The starting design is an 88-residue helical minibinder that rests its first two helices, and the loop between them, against a bacterial S-adenosylmethionine tRNA ribosyltransferase. All structures and binding outcomes here are computed predictions, not measurements.

Target sequence: MNTTDDRIAETLLDLARSRDADSSFCPSDAARALNPDDWRPLLDRVRMVASRLQRDGLISVTQSGKAVDALSAKGPIRLSRPLH

Starting design: SIEELIRELLAFGEDVEEWLVYQPDDEDVEELREKVNKFIDLANKLVRAEGRFPREDLEELIRMGKELRELYERVKEKQRRLKEAEAQ

A model of the two together, with the target as the first chain:
């Protein structure tokens, strides 16, 4: 069992759920929520968990408004509740 | 096109947000982060509306983009100066 990944997933889903349908957030928003004092080391792990949630259809991942894969996309990504 | 303009503005906001990941936490950086998040949210809203949005929303996005660029350039210059001071 990986309780850190479970906490990351819960945080990502909470952020997506708490926002308006038009709102989005980035991996650093989740990392800061998890560990505000030392969040940057979490960024890669947050992105990996986001990829899992994306594959399960639980969040959407975009870059410049276009759907992208959370792990293979280069540069900044946005996360949100599932899009139609 | 209007769609191209909106996507370019969104990409700018995303670039600013990526740059912020690597900056030390301070008041200017936090102010910039707050502004870029609001900017990106509006830009995403307009992208998803596919041309079906009030004109005032586009006007607001453009206004926010100009303010964001001005703040970004100021914060960038401050961080450059701080890093130069550290190197001495």
């Amino acid at each position: 069992m990986n309780t850190t990944d479970d906490r990351i997933a819960e945080t990502l889903l909470d952020l997506a759920r708490s926002r308006d349908a038009d709102s989005s957030f980035c991996p650093s928003d989740a990392a800061r929520a998890l560990n505000p004092d030392d969040w940057r080391p979490l960024l890669d792990r947050v992105r990996m968990v986001a990829s899992r949630l994306q594959r399960d259809g639980l969040i959407s991942v975009t870059q410049s408004g276009k759907a992208v894969d959370a792990l293979s996309a280069k540069g900044p990504i946005r996360l949100s509740r599932p899009l139609h | 096109s209007i769609e191209e303009l909106i996507r370019e503005l969104l990409a700018f906001g995303e670039d600013v947000e990526e740059w912020l990941v690597y900056q030390p936490d301070d008041e200017d950086v936090e102010e910039l982060r707050e502004k870029v998040n609001k900017f990106i949210d509006l830009a995403n809203k307009l992208v998803r509306a596919e041309g079906r949005f009030p004109r005032e929303d586009l006007e607001e996005l453009i206004r926010m983009g100009k303010e964001l660029r001005e703040l970004y350039e100021r914060v960038k210059e401050k961080q450059r100066r701080l890093k130069e001071a550290e190197a001495q």

On binder helix 1, Arg7, Leu10 and Glu14 gather around target Ser64, Glu14 and Glu18 lie against target Pro76, and Glu17 forms a salt bridge with target Arg78. The backbones of binder Val21 and Gln23 hydrogen-bond to target Arg40. On helix 2, Arg33 sits near target Arg32 and Ile40 meets target Arg78, while Asp41, Asn44, Lys45 and Arg48 line the target loop from Ala21 to Ser24. Each variant is made from, and compared with, the best design so far, called the reference.

We begin with glutamine 23 to tryptophan: predicted binding stays put. This binder loop residue holds target Arg40 through its backbone, which tryptophan can do as well as glutamine. Two polar contacts appear elsewhere without a clear benefit, and the starting design remains the reference.

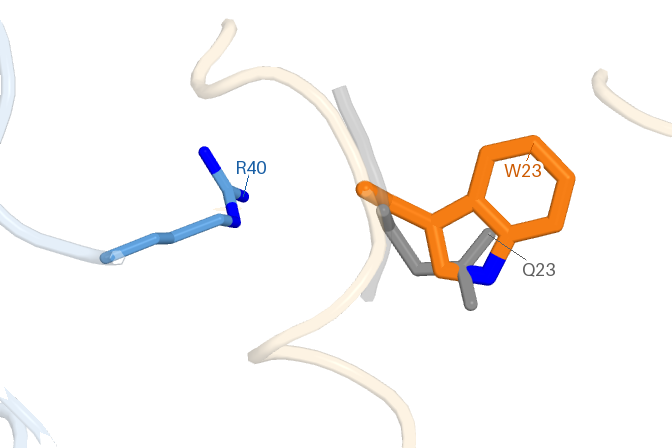
Glutamine 23 to tryptophan beside target Arg40, with the old side chain gray, the new one orange and target residues blue. Each close-up shows one of several predicted models, with close polar atoms joined by dashes; the description keeps to bonds found in a majority of the models.

For the binder carrying glutamate 14 to serine and asparagine 37 to lysine, predicted association is strongly disfavored. The variant has no reliable placement on the target. Glu14 hydrogen-bonds to both the side chain and the backbone of target Ser64, and serine is probably too short to do so. Lysine would also put a positive charge where Asn37 grazes target Arg78. Either edit could be responsible, and neither is kept.

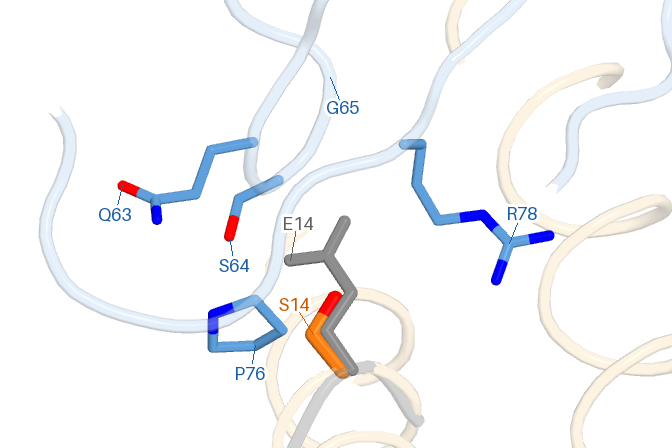
Glutamate 14 to serine, overlaid on the reference pose near target Ser64, Pro76 and Arg78.

The variant with aspartate 25 to tryptophan and arginine 48 to tyrosine is predicted to be about as good a binder as the reference. Asp25 only brushes target Trp39 and Arg40, and tryptophan finds no lasting partner. Tyr48 gives up arginine's salt bridge with target Asp22 and its hydrogen bonds to that loop's backbone, keeping only faint contact with target Thr62 and Gly65. Those polar bonds therefore seem dispensable. The reference stands.

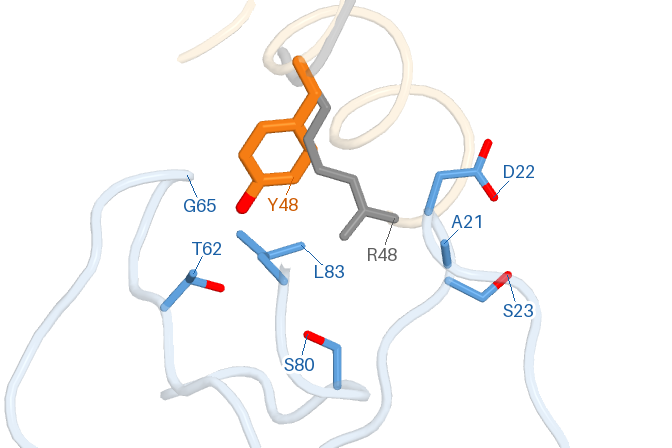
Arginine 48 to tyrosine among target Ala21, Asp22, Thr62 and Gly65.

As a result of proline 24 to isoleucine and isoleucine 40 to valine, predicted affinity is gained. Binder position 24 makes no persistent contact before or after, and valine, one carbon smaller than isoleucine, still rests on target Arg78. The differences lie elsewhere: binder Lys45 gains a salt bridge with target Asp20 and a hydrogen bond to target Ser23, while binder Glu17 no longer touches target Cys26 or sits near the like charge of Asp29. Binder Arg48 loses its salt bridge. A small resettling of the helices may explain the gain, though neither edit can be credited alone. Both enter the reference.

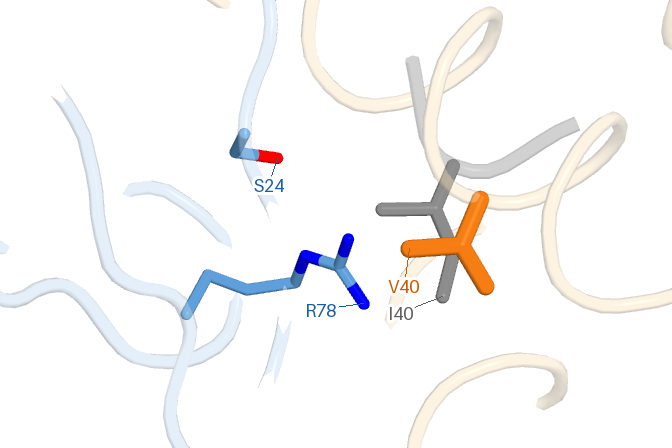
Isoleucine 40 to valine beside target Ser24 and Arg78.

The variant with aspartate 15 to glutamate and glutamate 17 to lysine is judged far worse in predicted binding. No dependable pose emerges. The first edit preserves the charge of a residue that hardly reaches target Pro76. The second reverses the charge of a salt-bridge partner of target Arg78, so repulsion there is the likelier cause. Both are dropped.

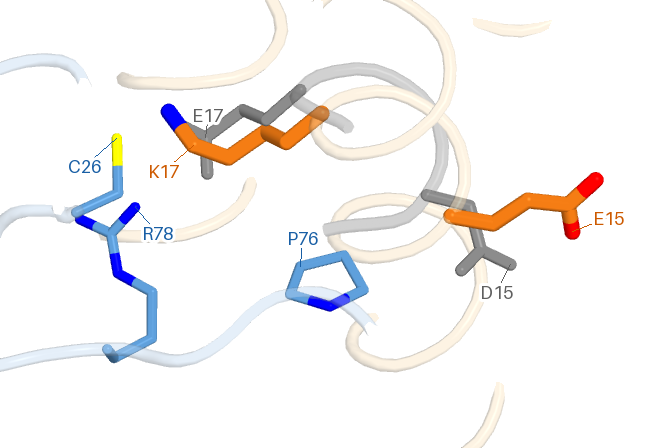
Glutamate 17 to lysine and aspartate 15 to glutamate, with target Cys26, Pro76 and Arg78.

Binding after arginine 7 to lysine and lysine 45 to leucine is predicted to be weaker. Lys7 retains the charge but loses arginine's hydrogen bond to the backbone of target Ser64. Leu45 still touches target Asp22, but a hydrocarbon cannot replace lysine's bonds to target Asp20 and Ser23. These losses appear to outweigh new bonds from binder Asn37 and Asp41 to target Arg78, and the reference is unchanged.

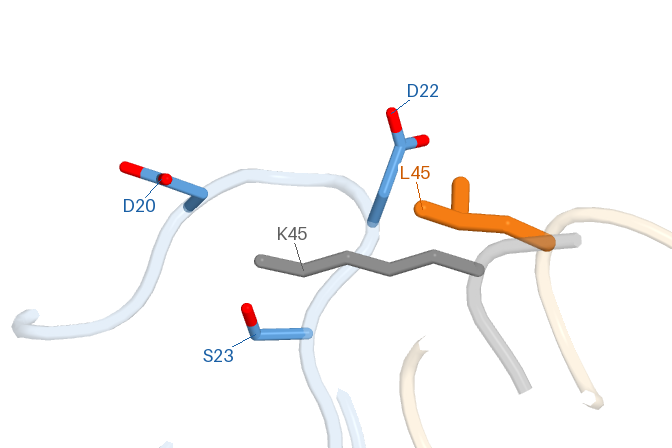
Lysine 45 to leucine against target Asp20, Asp22 and Ser23.

Now take glutamate 17 to alanine with aspartate 41 to serine: predicted binding goes down. Each edit removes a carboxylate. Ala17 cannot pair with target Arg78, and Ser41 only skims the loop where aspartate hydrogen-bonds to the backbone of target Ser24. Binder Lys45 also loses its hold on target Asp20 and Ser23, and a restored salt bridge from binder Arg48 apparently does not compensate. Neither edit is retained.

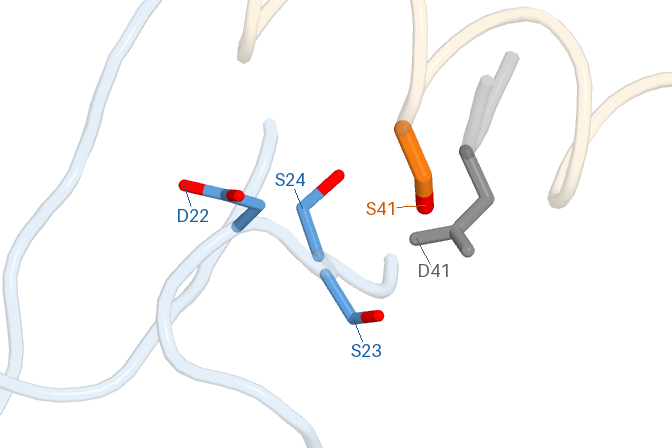
Aspartate 41 to serine beside target Asp22, Ser23 and Ser24.

For the binder carrying arginine 48 to histidine, modelled association is heavily disfavored. In the current reference, Arg48 hydrogen-bonds to target Ser80 and the Asp22 backbone, and lies against target Leu83. With histidine, the binder cannot be placed with confidence. A short, rigid ring may fit poorly here, but tyrosine was tolerated earlier, so the contacts do not explain the size of the drop. Arg48 stays in the reference.

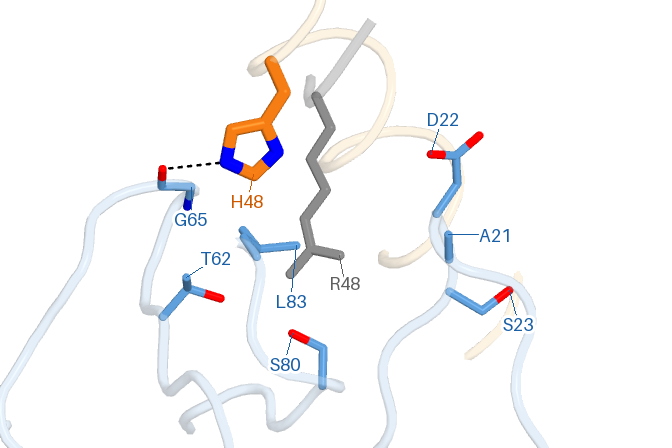
Arginine 48 to histidine among target Asp22, Ser80 and Leu83.

The glutamate 18 to aspartate variant is expected to bind about as well as the reference. Both acids lie against target Pro76, suggesting that this contact does not need the extra methylene. An added contact between binder Val47 and target Gly65 brings no clear advantage, and the edit is not adopted.

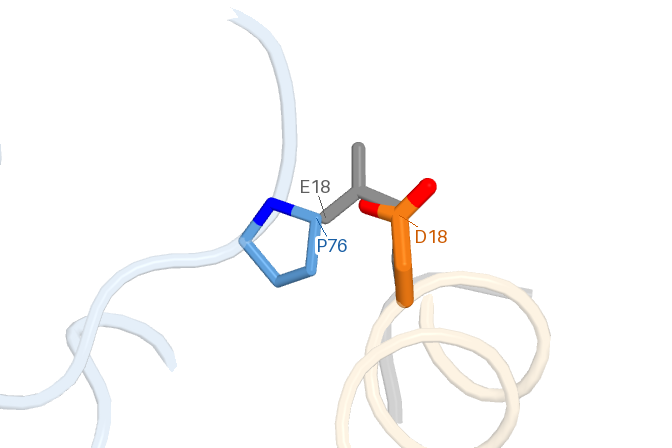
Glutamate 18 to aspartate against target Pro76.

With arginine 48 to methionine and leucine 71 to phenylalanine, computed affinity is gained. Methionine trades arginine's hydrogen bonds for packing against target Gly65, where the lack of a side chain may let a flexible, nonpolar group approach the backbone. Binder Asn44 also picks up contact with target Arg78. Position 71, on binder helix 3, has no stable target contact in either form, though an indirect effect cannot be excluded. This variant becomes the reference.

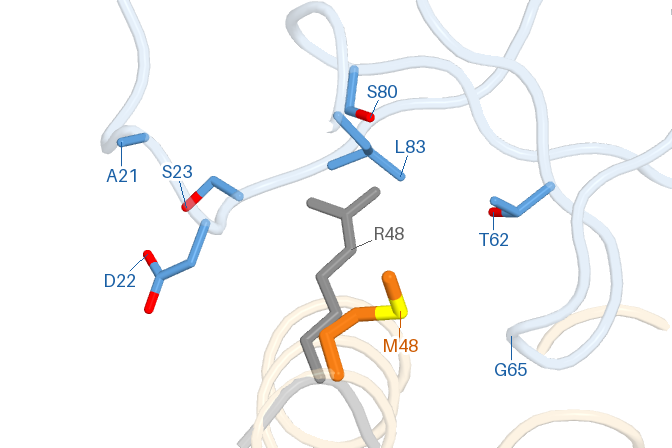
Arginine 48 to methionine among target Asp22, Gly65, Ser80 and Leu83.

Set against this reference, the variant with arginine 33 to alanine and lysine 45 to arginine is predicted to bind far worse. Alanine removes a positive charge near target Arg32 and Arg40, which might seem helpful, but it also removes most of the packing against Arg32. Arg45 stays against the target loop yet lacks lysine's bonds to Asp20 and Ser23. Conserving a charge need not conserve a salt bridge. Both edits are discarded.

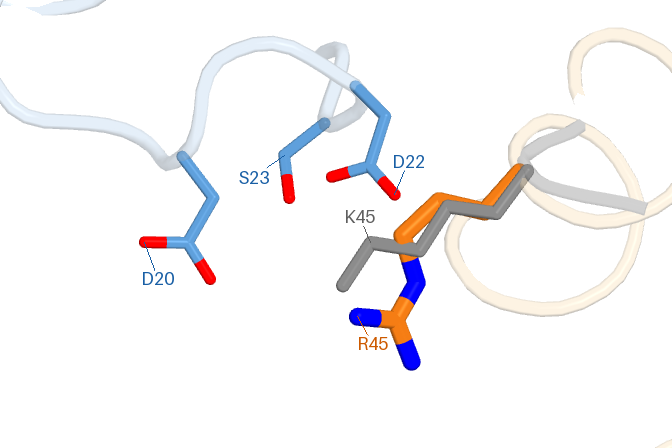
Lysine 45 to arginine beside target Asp20, Asp22 and Ser23.

Modelled binding after glutamate 17 to alanine and leucine 20 to valine is much weaker. The salt bridge to target Arg78 disappears again, along with the backbone hydrogen bond from binder position 20 to target Arg40. Valine branches close to the backbone and suits helices less well than leucine, so it may disturb the end of helix 1, where binder Val21 loses contact with target Leu43. The reference holds.

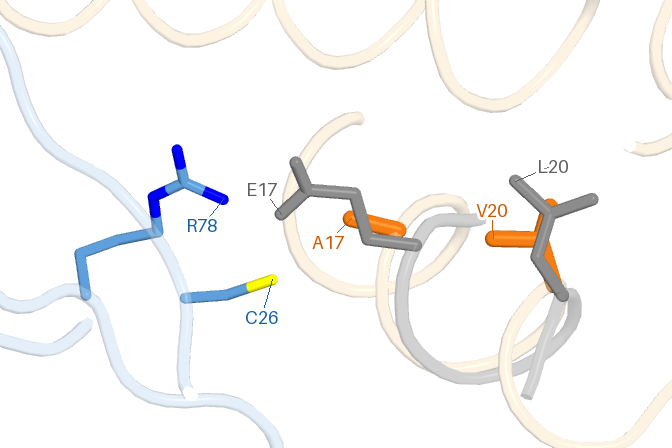
Glutamate 17 to alanine and leucine 20 to valine, with target Cys26 and Arg78.

Consider glutamate 14 to lysine with arginine 33 to tyrosine: predicted binding falls sharply. There is no trustworthy pose from which to read new contacts. In the reference, Glu14 bonds to target Ser64 and lies against target Pro76 and Arg78, so lysine would remove a hydrogen-bond acceptor and bring like charges together. The effect of tyrosine near target Arg32 cannot be separated out. Neither edit goes forward.

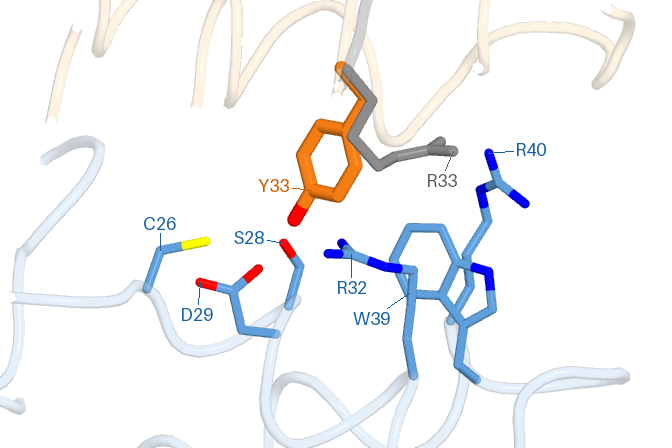
Arginine 33 to tyrosine, overlaid on the reference pose near target Asp29, Arg32 and Arg40.

For the binder carrying glutamate 14 to lysine and asparagine 44 to methionine, computed association is strongly disfavored. Again the binder finds no convincing position, and the edits are set aside. Methionine would forfeit asparagine's hydrogen bond to target Ser24, but suspicion falls mainly on Lys14, which this variant shares with the previous one.

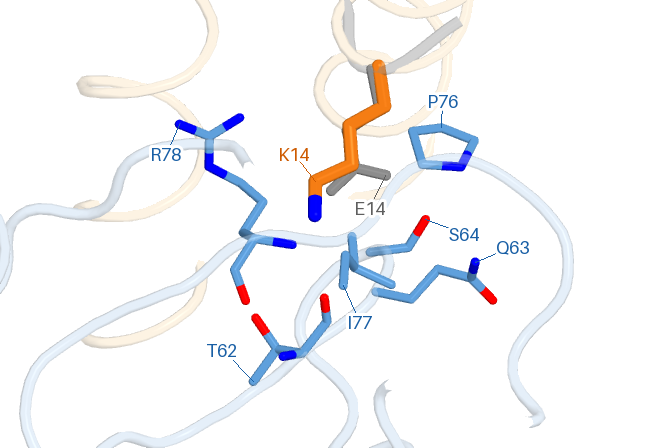
Glutamate 14 to lysine, overlaid on the reference pose near target Ser64, Pro76 and Arg78.

The asparagine 44 to phenylalanine variant is predicted to be a far better binder than the reference. Asparagine offers a hydrogen bond to target Ser24 and contact with Arg78, whereas the phenyl ring spreads across target Asp22, Ser23, Ser24 and Ser80. Binder Met48 now also reaches target Leu83. Even polar residues present backbone and carbon surfaces, and covering these is probably worth more than an exposed hydrogen bond that competes with water. This single edit earns the credit and joins the reference.

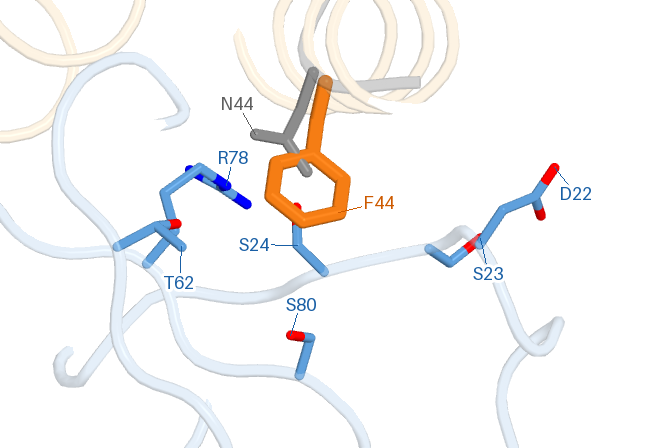
Asparagine 44 to phenylalanine among target Asp22, Ser23, Ser24, Arg78 and Ser80.

As a result of glutamate 14 to histidine, much predicted affinity is lost. The complex no longer has a well-defined pose, and this time binder position 14 is tested alone. Histidine presumably cannot reproduce the carboxylate's reach to target Ser64, and it lacks a negative charge beside target Arg78. That reading also fits the serine and lysine variants. Glu14 stays.

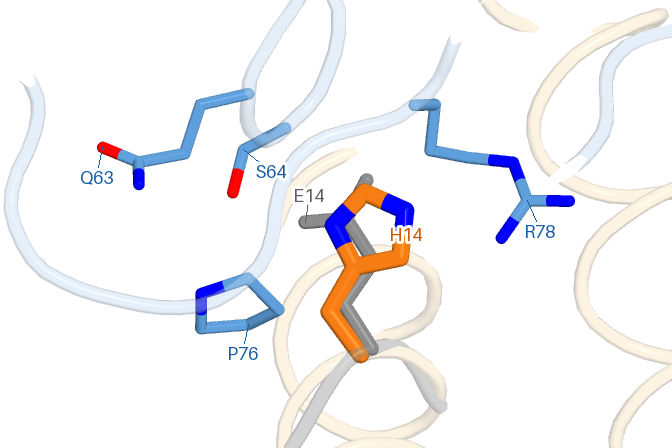
Glutamate 14 to histidine, overlaid on the reference pose near target Gln63, Ser64, Pro76 and Arg78.

The valine 40 to tryptophan variant is judged far worse in modelled binding. Tryptophan still lies on target Arg78, but other contacts rearrange: binder Glu14 leaves Arg78 and touches target Gln63, binder Val21 loses target Trp39, and binder Asp41 loses its hydrogen bond to target Ser23. The bulky indole may act as a wedge where valine and isoleucine both fit. Valine is kept.

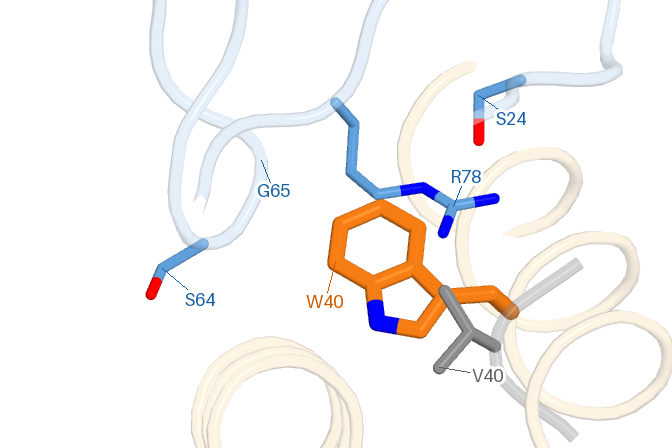
Valine 40 to tryptophan among target Ser24, Ser64, Gly65 and Arg78.

Binding after phenylalanine 44 to tyrosine and methionine 48 to arginine is predicted to be about the same. Tyrosine preserves the ring's packing on target Asp22 through Ser24 and hydrogen-bonds to target Ser80. Arginine keeps contact with target Leu83 and exchanges packing on Gly65 for a bond to the Ala21 backbone. The new hydrogen bonds may only repay the cost of shedding water, and the reference is unchanged.

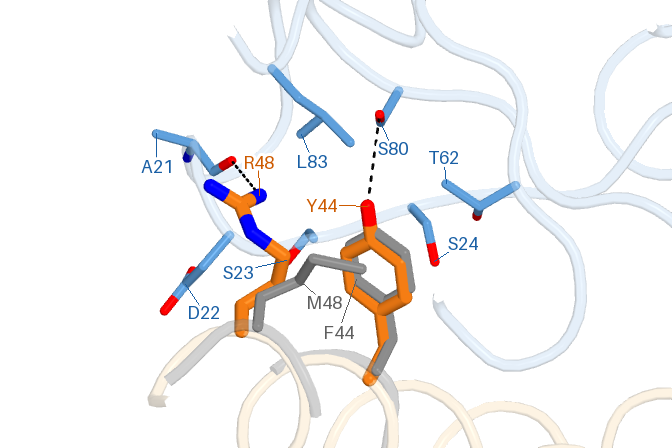
Phenylalanine 44 to tyrosine and methionine 48 to arginine, with target Ala21 through Ser24, Ser80 and Leu83.

The best design overall carries proline 24 to isoleucine, isoleucine 40 to valine, asparagine 44 to phenylalanine, arginine 48 to methionine and leucine 71 to phenylalanine. Its interface is modelled with confidence, and its predicted binding is far better than that of the starting design.

Final design: SIEELIRELLAFGEDVEEWLVYQIDDEDVEELREKVNKFVDLAFKLVMAEGRFPREDLEELIRMGKELREFYERVKEKQRRLKEAEAQ

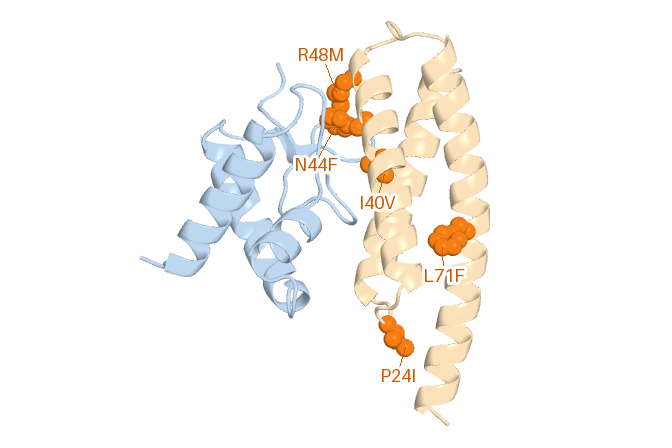
The final complex, with the target pale blue, the binder pale orange and side chains that differ from the start shown as orange spheres.

Against this target, the predictions favor two glutamates on binder helix 1: Glu14 to hydrogen-bond with target Ser64, and Glu17 to pair with target Arg78. Every variant that replaces either fares worse, although Glu17 is never changed alone. At the end of that helix, the favored designs keep backbone hydrogen bonds to target Arg40, while binder positions 18, 23 and 25 tolerate the replacements tried.

On helix 2, the predictions most clearly favor an aromatic ring at position 44, covering the target loop from Asp22 to Ser24. They also favor a compact aliphatic residue at 40 and, on the evidence of paired edits, aspartate at 41 and lysine at 45 for polar bonds to the same loop. Position 48 accommodates a long, flexible methionine or arginine. The changes to avoid, by these predictions, are removing or reversing the charge at 14 or 17, crowding position 40 with tryptophan, placing histidine at 48, and giving up the link from Lys45 to target Asp20.